Q: The target is a DUF3368 domain-containing protein, with the sequence: MTLVFDSTPLIYLSKVGLSWIFKELPVEMLIPKTVFEEVVTKGKKRGDADAFVIDELVKDKIINVVEVASEFKRTFEGLNAELHPGEIDVLALASAKGAIAIFDESIAREVGDILGIKTHGTFYLIFSMVKKGKLSKKEAKNKVDEMIKKGWRIRHERYLEFMELLERTEE

The starting minibinder is: SLTYREVLKYLLVLIKVTKDPVDKEELKAIFVRVLMAGSTRFLDEDKRILIRVIRKALRTTGGRQAEYLRRLLAMVNSQ

Computed backbone of the complex, before any changes:
């Protein structure tokens, strides 16, 4: 199984001290070069601490950077009115690899569904750690709230859905 | 006239506001054909589906979304 990440899960898991999750996932993990440039290259220039955290995961081969061939990108470039360049490259790479795309933006996930690409959000990663007993329900709630305080944008109904799911889950 | 990117955007709006599951699946198939072809030249059958479904959606859709659907309908009719 292969996961392809957008910038948002990388940034916000790192900002709240949950980057260890990437080491706990027993799967291949990829990011497009555009995502690497956005998170690591530009983030380092801004002095963002999360940029250095993600760069170490790449250096340690926990997350691998992949260039998306321009011919694959062209198919998806018609979506640039609705999707950020990183989301386009995540969809293109996930399609090419038969991978699961990880991004939080609702339109990107809806497009993935239409195209038959499996998608999940950041909540999936956090919830998987709760199910494995590596993160308590209270810690998960606190970390999600911290991500939102730090600028993670999530629709209120998705937040409520996650909190309800978390509450029903036995530890 | 609508650009290729505007057509894709307005198709997504149409899919979103369409509640009939059969119509929704037909629209998703049209969206994929447009995306994969890189072209806004619709198949004749797809034009007929779009005209029917857009008109149906406009009966219950207002505001900015209706404006997008009217522009899409005009474009489809002009082919």
């Amino acid at each position: 199984m292969t996961l392809v990440f957008d910038s948002t899960p990388l940034i916000y898991l790192s900002k709240v001290g949950l980057s260890w999750i990437f080491k706990e996932l027993p799967v291949e993990m990829l990011i497009p070069k555009t995502v690497f440039e956005e998170v690591v290259t530009k983030g380092k220039k801004r002095g963002d601490a999360d940029a250095f955290v993600i760069d170490e995961l790449v250096k340690d081969k926990i997350i691998n950077v992949v260039e998306v061939a321009s011919e694959f990108k062209r198919t998806f470039e018609g979506l640039n009115a609705e999707l950020h360049p990183g989301e386009i490259d995540v969809l293109a790479l996930a399609s090419a690899k038969g991978a699961i795309a990880i991004f939080d933006e609702s339109i990107a996930r809806e497009v993935g569904d239409i195209l038959g690409i499996k998608t999940h959000g950041t909540f999936y990663l956090i919830f998987s750690m709760v199910k494995k007993g590596k993160l308590s329900k209270k810690e998960a709630k606190n970390k999600v709230d911290e991500m939102i305080k730090k600028g993670w944008r999530i629709r209120h109904e998705r937040y409520l859905e996650f909190m309800e799911l978390l509450e029903r889950t036995e530890e | 006239s609508l650009t290729y990117r505007e057509v894709l955007k307005y198709l997504l709006v149409l899919i979103k506001v369409t509640k009939d599951p059969v119509d929704k699946e037909e629209l998703k198939a049209i969206f994929v054909r447009v995306l994969m072809a890189g072209s806004t030249r619709f198949l004749d059958e797809d034009k007929r589906i779009l005209i029917r479904v857009i008109r149906k959606a406009l009966r219950t859709t207002g505001g900015r979304q209706a404006e997008y659907l009217r522009r899409l309908l005009a474009m489809v009719n002009s082919q």

A: All structures and binding effects here are computed, and none of these binders has been made or measured.

Q: The first trial combines L8Q and K28M. What happens?

A: Binder Leu8 rests against target Gly78 and Leu79, while binder Lys28 forms a salt bridge with target Asp113 and touches Ile114. The pair is a large predicted loss, so the start remains the parent sequence, on which the next change is made. No reliable bound arrangement emerges. Losing a nonpolar contact, a charge pair or both could be responsible.

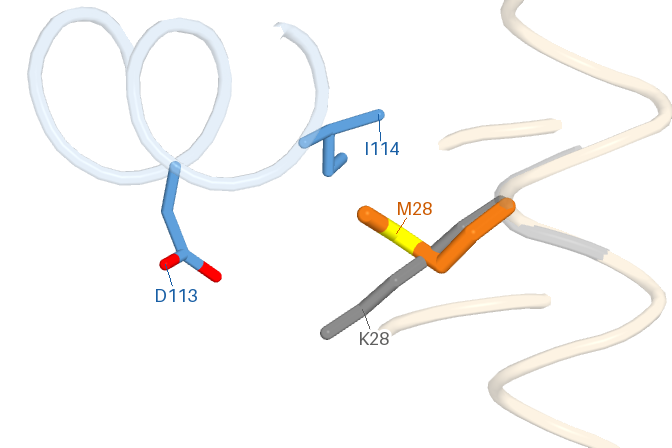
K28M is overlaid on the parent's pose near target Asp113 and Ile114, with the old side chain gray, the new one orange and target residues blue. Dashes in these pictures mark polar contacts in a single prediction; the text goes by what most predictions agree on, which may be fewer bonds.

Q: What about R5S?

A: Binder Arg5 hydrogen-bonds to target Asn80 and lies against Ala81. The change is predicted to be helpful and enters the parent sequence. Serine keeps the Asn80 bond and adds one to the backbone of target Gly78, while binder Lys9 gains a salt bridge with target Glu82. A short polar side chain probably fits more easily against this end of the target helix.

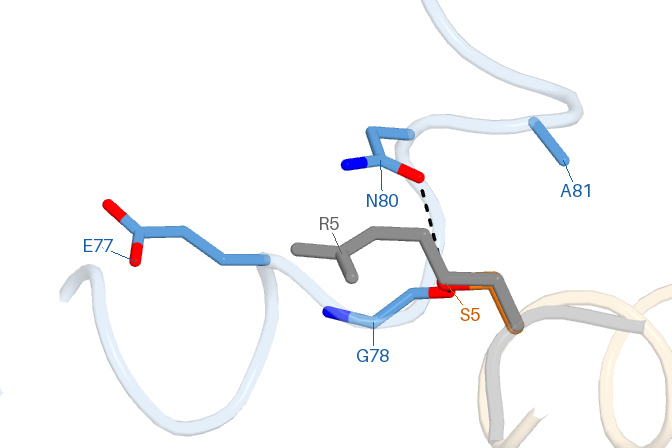
R5S is shown with target Gly78, Asn80 and Ala81.

Q: How do L8F and F31L fare together?

A: Binder Leu8 touches target Gly78 and Leu79, and binder Phe31 touches target Leu79 and Ile114. This variant is a far poorer predicted binder and is set aside. Its placement on the target is uncertain. Both positions stay hydrophobic, which suggests that shape matters at one or both.

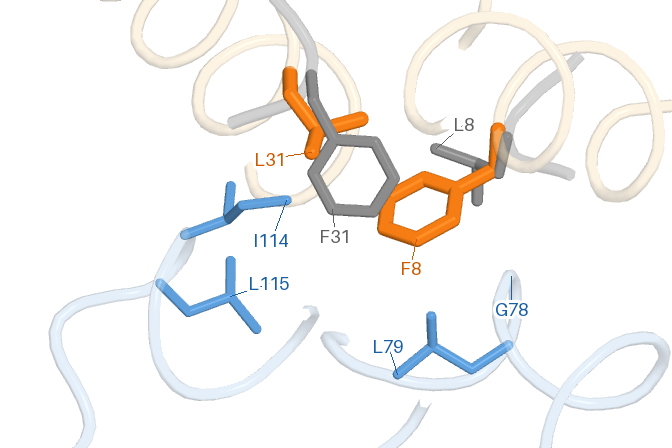
L8F and F31L appear beside target Gly78, Leu79, Ile114 and Leu115.

Q: And L8A with I15V?

A: Binder Leu8 covers target Gly78 and Leu79, while binder Ile15 meets target Ile114. The calculation strongly disfavors the pair, and the parent sequence stands. No convincing complex is predicted. Shortening both side chains may leave gaps, though their effects cannot be separated.

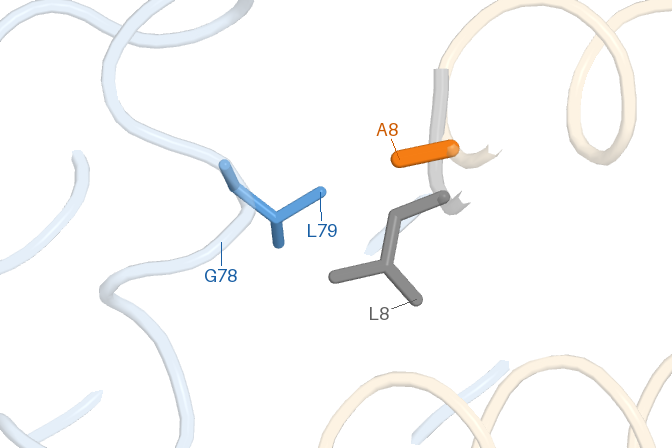
L8A is shown with target Gly78 and Leu79.

Q: What do Y4L and L35F do?

A: Binder Tyr4 lies on target Gly78, and binder Leu35 sits among target Thr75, Leu79 and Leu115. Together they give a predicted gain, and both are kept. Leu4 only grazes Gly78, while Phe35 keeps the old partners and adds target Phe76. Nearby, binder Lys9 reaches target Ala81 and binder Phe31 trades target Leu79 for Leu115. Binder Leu8 and Met36 lose target Leu79 and Thr75, respectively. A better fit to the hydrophobic patch may explain the gain, but neither change can be credited alone.

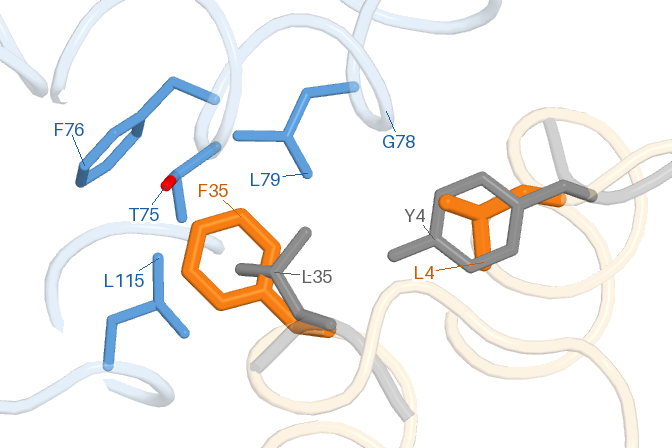
Y4L and L35F appear with target Thr75, Phe76, Gly78, Leu79 and Leu115.

Q: What follows from L12H and V22E?

A: Binder Leu12 touches target Glu82 and Val111; binder Val22 has no lasting contact with the target. The pair is predicted to boost binding and joins the parent sequence. His12 hydrogen-bonds to target Glu82 and Glu110 and touches Ile114, while Glu22 stays off the interface. Binder Phe31 regains target Leu79, and binder Ser5 loses its bond to target Gly78. Histidine plausibly helps by giving the glutamates a hydrogen-bond donor, which leucine lacks.

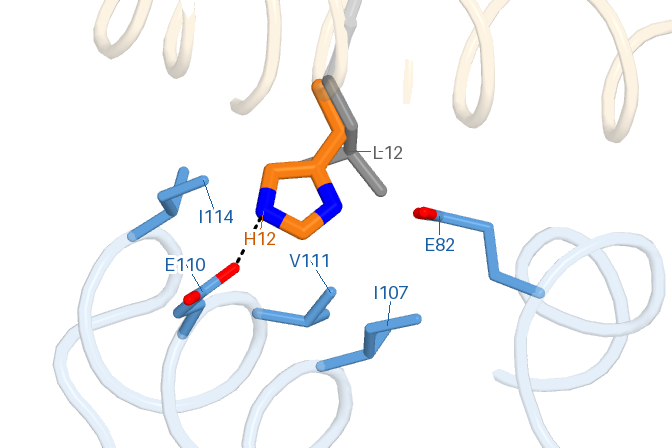
L12H is shown among target Glu82, Glu110, Val111 and Ile114.

Q: What if H12L is paired with I54V?

A: Binder His12 links those two target glutamates, and binder Ile54, in the third helix, makes no consistent target contact. The result is a predicted loss, so neither change is kept. Leu12 returns to target Glu82 and Val111 without the hydrogen bonds, the shifts at binder Ser5 and Phe31 reverse, and Val54 stays uninvolved. This again points to His12, although both comparisons include a second change.

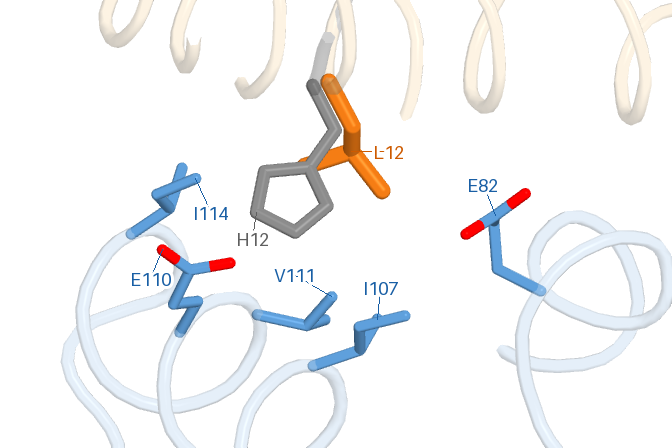
H12L is shown among target Glu82, Glu110, Val111 and Ile114.

Q: How does S5K compare?

A: Binder Ser5 hydrogen-bonds to target Asn80 and touches Ala81. Lysine is predicted to be very harmful, so serine stays. The variant has no dependable docked position. A long side chain may be awkward here, but the starting design does dock with arginine, so length is at best a partial explanation.

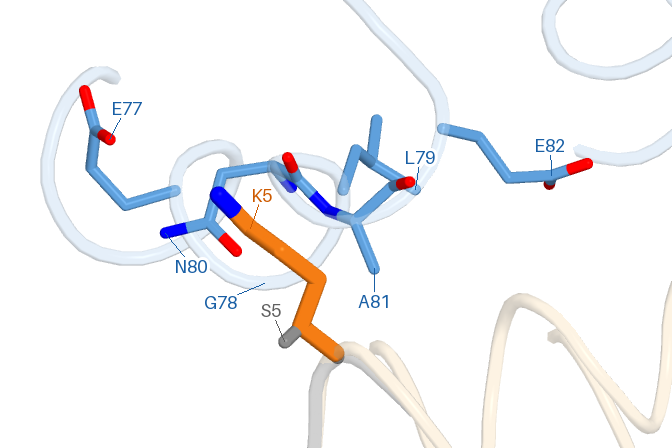
S5K is overlaid on the parent's pose near target Gly78, Asn80 and Ala81.

Q: And S5L together with H12K?

A: Binder Ser5 bonds to target Asn80, and binder His12 to target Glu82 and Glu110. Predicted binding diminishes sharply, and the pair is dropped. The complex is too uncertain to read contacts from. Leucine's side chain cannot hydrogen-bond, and lysine may lack histidine's geometry despite its complementary charge; either could matter.

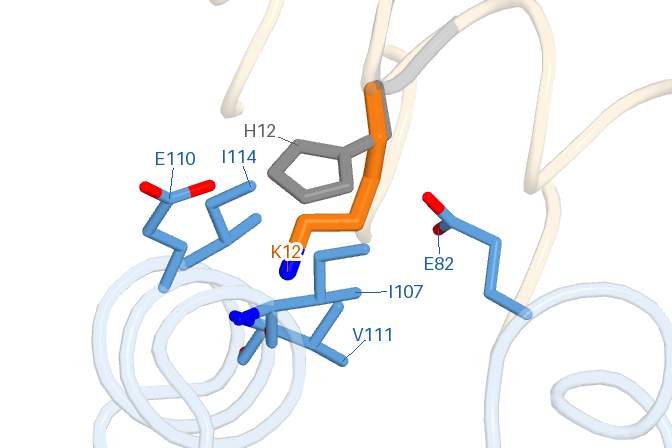
H12K is overlaid on the parent's pose near target Glu82 and Glu110.

Q: What does F35S do?

A: Binder Phe35 nestles against target Thr75, Phe76, Leu79 and Leu115. This single change is a large predicted loss and is not retained. No clear binding arrangement remains, probably because a small polar side chain cannot cover this mostly hydrophobic patch.

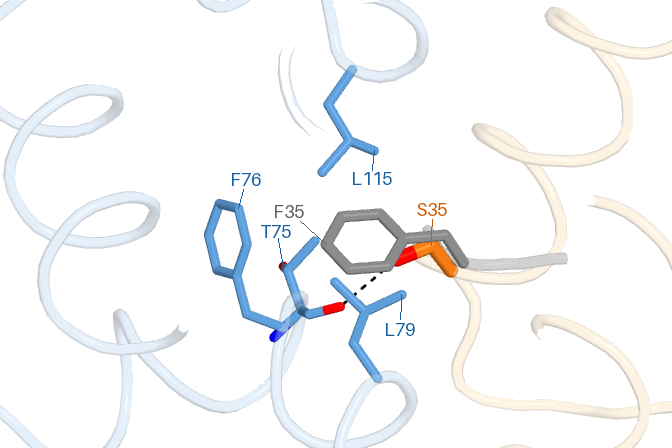
F35S appears with target Thr75, Phe76, Leu79 and Leu115.

Q: What about K9D?

A: Binder Lys9 lies along target Ala81 and Glu82. Aspartate is strongly disfavored by the calculation, so lysine remains. The binder cannot be placed reliably. The likely cause is a negative charge close to Glu82, perhaps compounded by losing lysine's reach along the target loop.

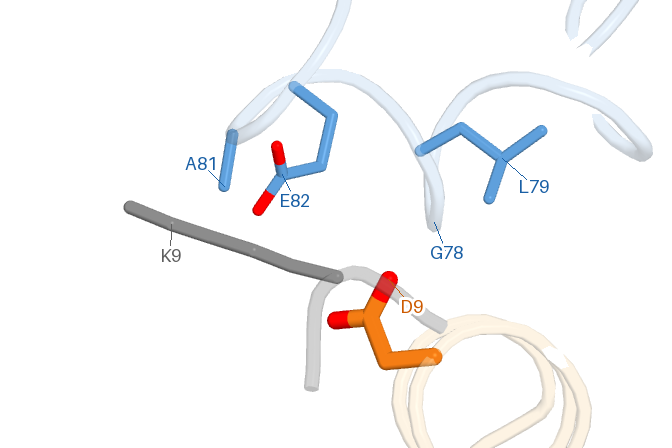
K9D is shown near target Ala81 and Glu82.

Q: How does the trial with L8R and H12M turn out?

A: Binder Leu8 now rests on target Gly78, while binder His12 engages target Glu82, Glu110 and Ile114. The variant is a much poorer predicted binder, leaving the parent sequence unchanged. It yields no trustworthy complex. Arginine may be hard to bury against the target helix, and methionine cannot replace histidine's hydrogen bonds.

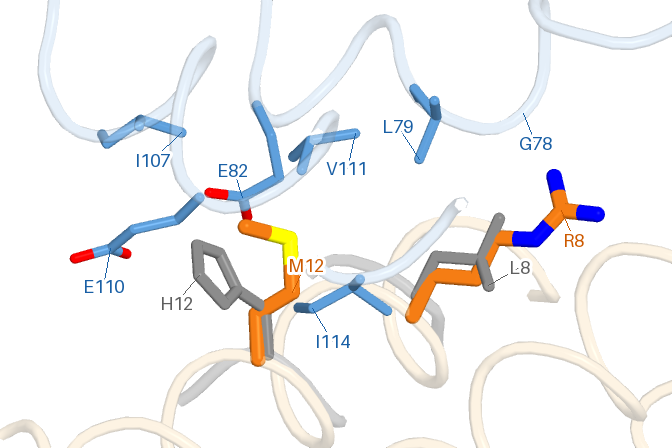
L8R and H12M appear with target Gly78, Glu82, Glu110 and Ile114.

Q: And H12I with K16I?

A: Binder His12 bonds to target Glu82 and Glu110, and binder Lys16 just brushes Glu110. The pair is predicted to be very harmful and is discarded. Its binding position is unresolved. Two nonpolar replacements may leave this acidic area short of polar partners.

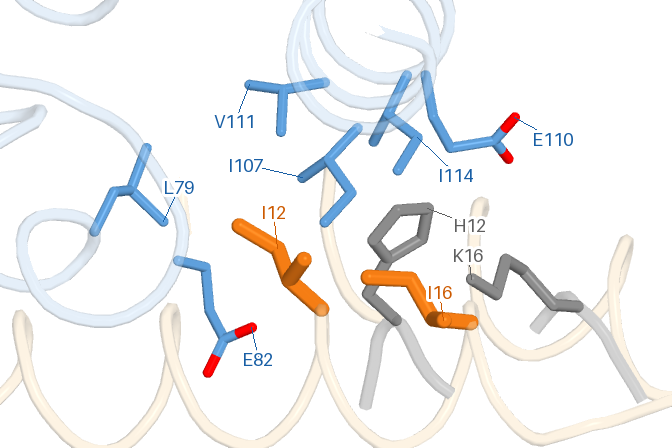
H12I and K16I are shown near target Glu82, Glu110 and Ile114.

Q: What happens with L8S alone?

A: Binder Leu8 sits over target Gly78. The predicted loss is large, so leucine stays. Ser8 makes only glancing contact with target Gly78 and Glu82, and binder Phe31 loses target Leu79. Glycine leaves a hollow on a helix surface, which leucine probably fills better than serine can.

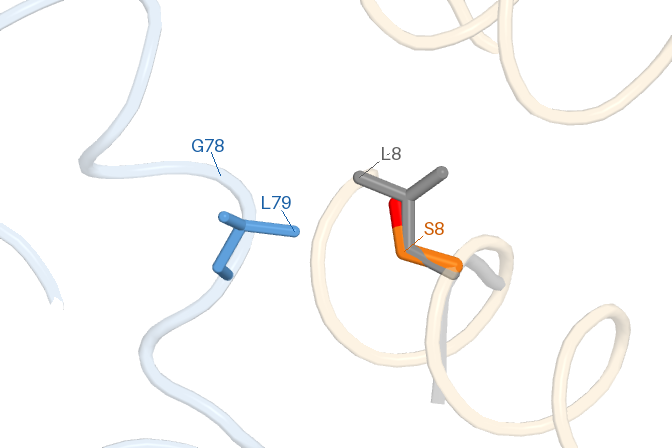
L8S appears beside target Gly78 and Leu79.

Q: What about H12R and F35H?

A: Binder His12 spans target Glu82 and Glu110, and binder Phe35 covers target Thr75, Phe76, Leu79 and Leu115. The changes are predicted to diminish binding greatly, and neither is carried forward. No credible docking results. Histidine may be too polar for the hydrophobic patch, or arginine may fit badly between the glutamates.

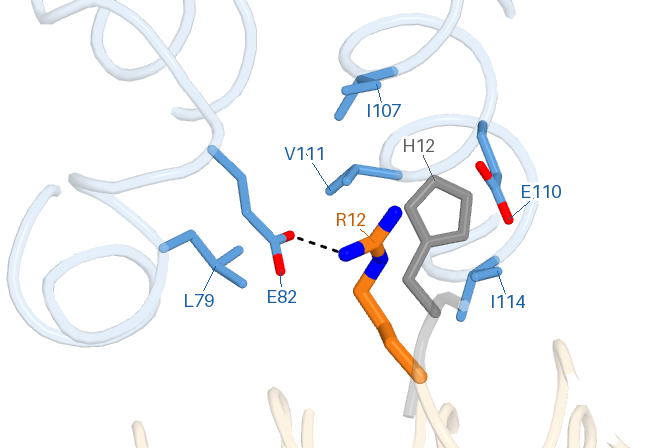
H12R is shown near target Glu82, Glu110 and Ile114.

Q: How do F31Y and F35V fare?

A: Binder Phe31 touches target Leu79, Ile114 and Leu115, next to binder Phe35 on target Thr75, Phe76, Leu79 and Leu115. The calculation favors this pair, which enters the parent sequence. Tyr31 keeps the same partners, and Val35 keeps all but Leu79. Binder Leu4 settles onto target Gly78, binder Val32 moves from target Ile114 to Leu115, and binder Met36 regains target Thr75. Position 35 apparently needs nonpolar character more than bulk, but the contacts do not reveal which change drives the gain.

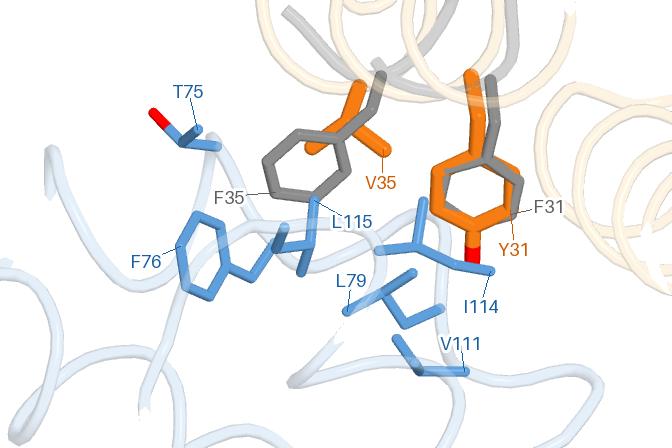
F31Y and F35V appear with target Thr75, Phe76, Leu79, Ile114 and Leu115.

Q: Which design is best overall?

A: The one carrying Y4L, R5S, L12H, V22E, F31Y and L35V is a far better predicted binder than the start, with a confidently modelled interface. Its sequence is: SLTLSEVLKYLHVLIKVTKDPEDKEELKAIYVRVVMAGSTRFLDEDKRILIRVIRKALRTTGGRQAEYLRRLLAMVNSQ

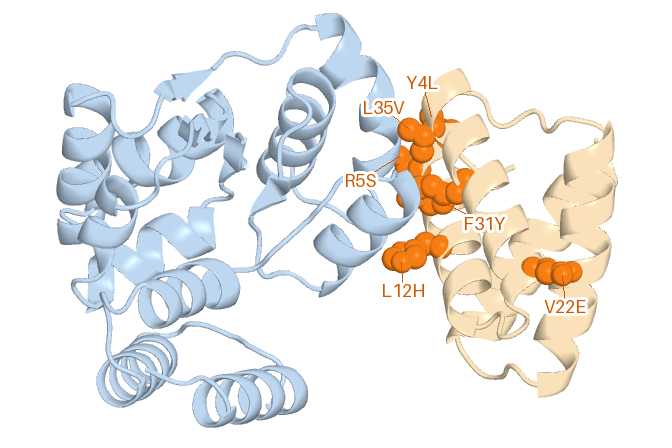
The final complex shows the target in pale blue and the binder in pale orange, with side chains that differ from the start as orange spheres.

Q: What does this target want from a binder?

A: The predictions favor two binder helices presenting a hydrophobic center with polar edges. In the center, binder Leu8 covers target Gly78, an aromatic ring at binder position 31 meets target Leu79, Ile114 and Leu115, and a nonpolar residue at 35 meets target Thr75, Phe76 and Leu115.

At the edges, they favor a small hydrogen-bonding serine at binder position 5 for target Asn80 and the Gly78 backbone, lysine at 9 beside target Glu82, and histidine at 12 between target Glu82 and Glu110. Binder Lys16 and Lys28 form salt bridges with target Glu110 and Asp113, respectively, though neither lysine is changed on its own.

The clearest predicted liabilities are serine at binder position 8 or 35, lysine at 5 and aspartate at 9. Every variant replacing His12 is also disfavored, although each carries a second change.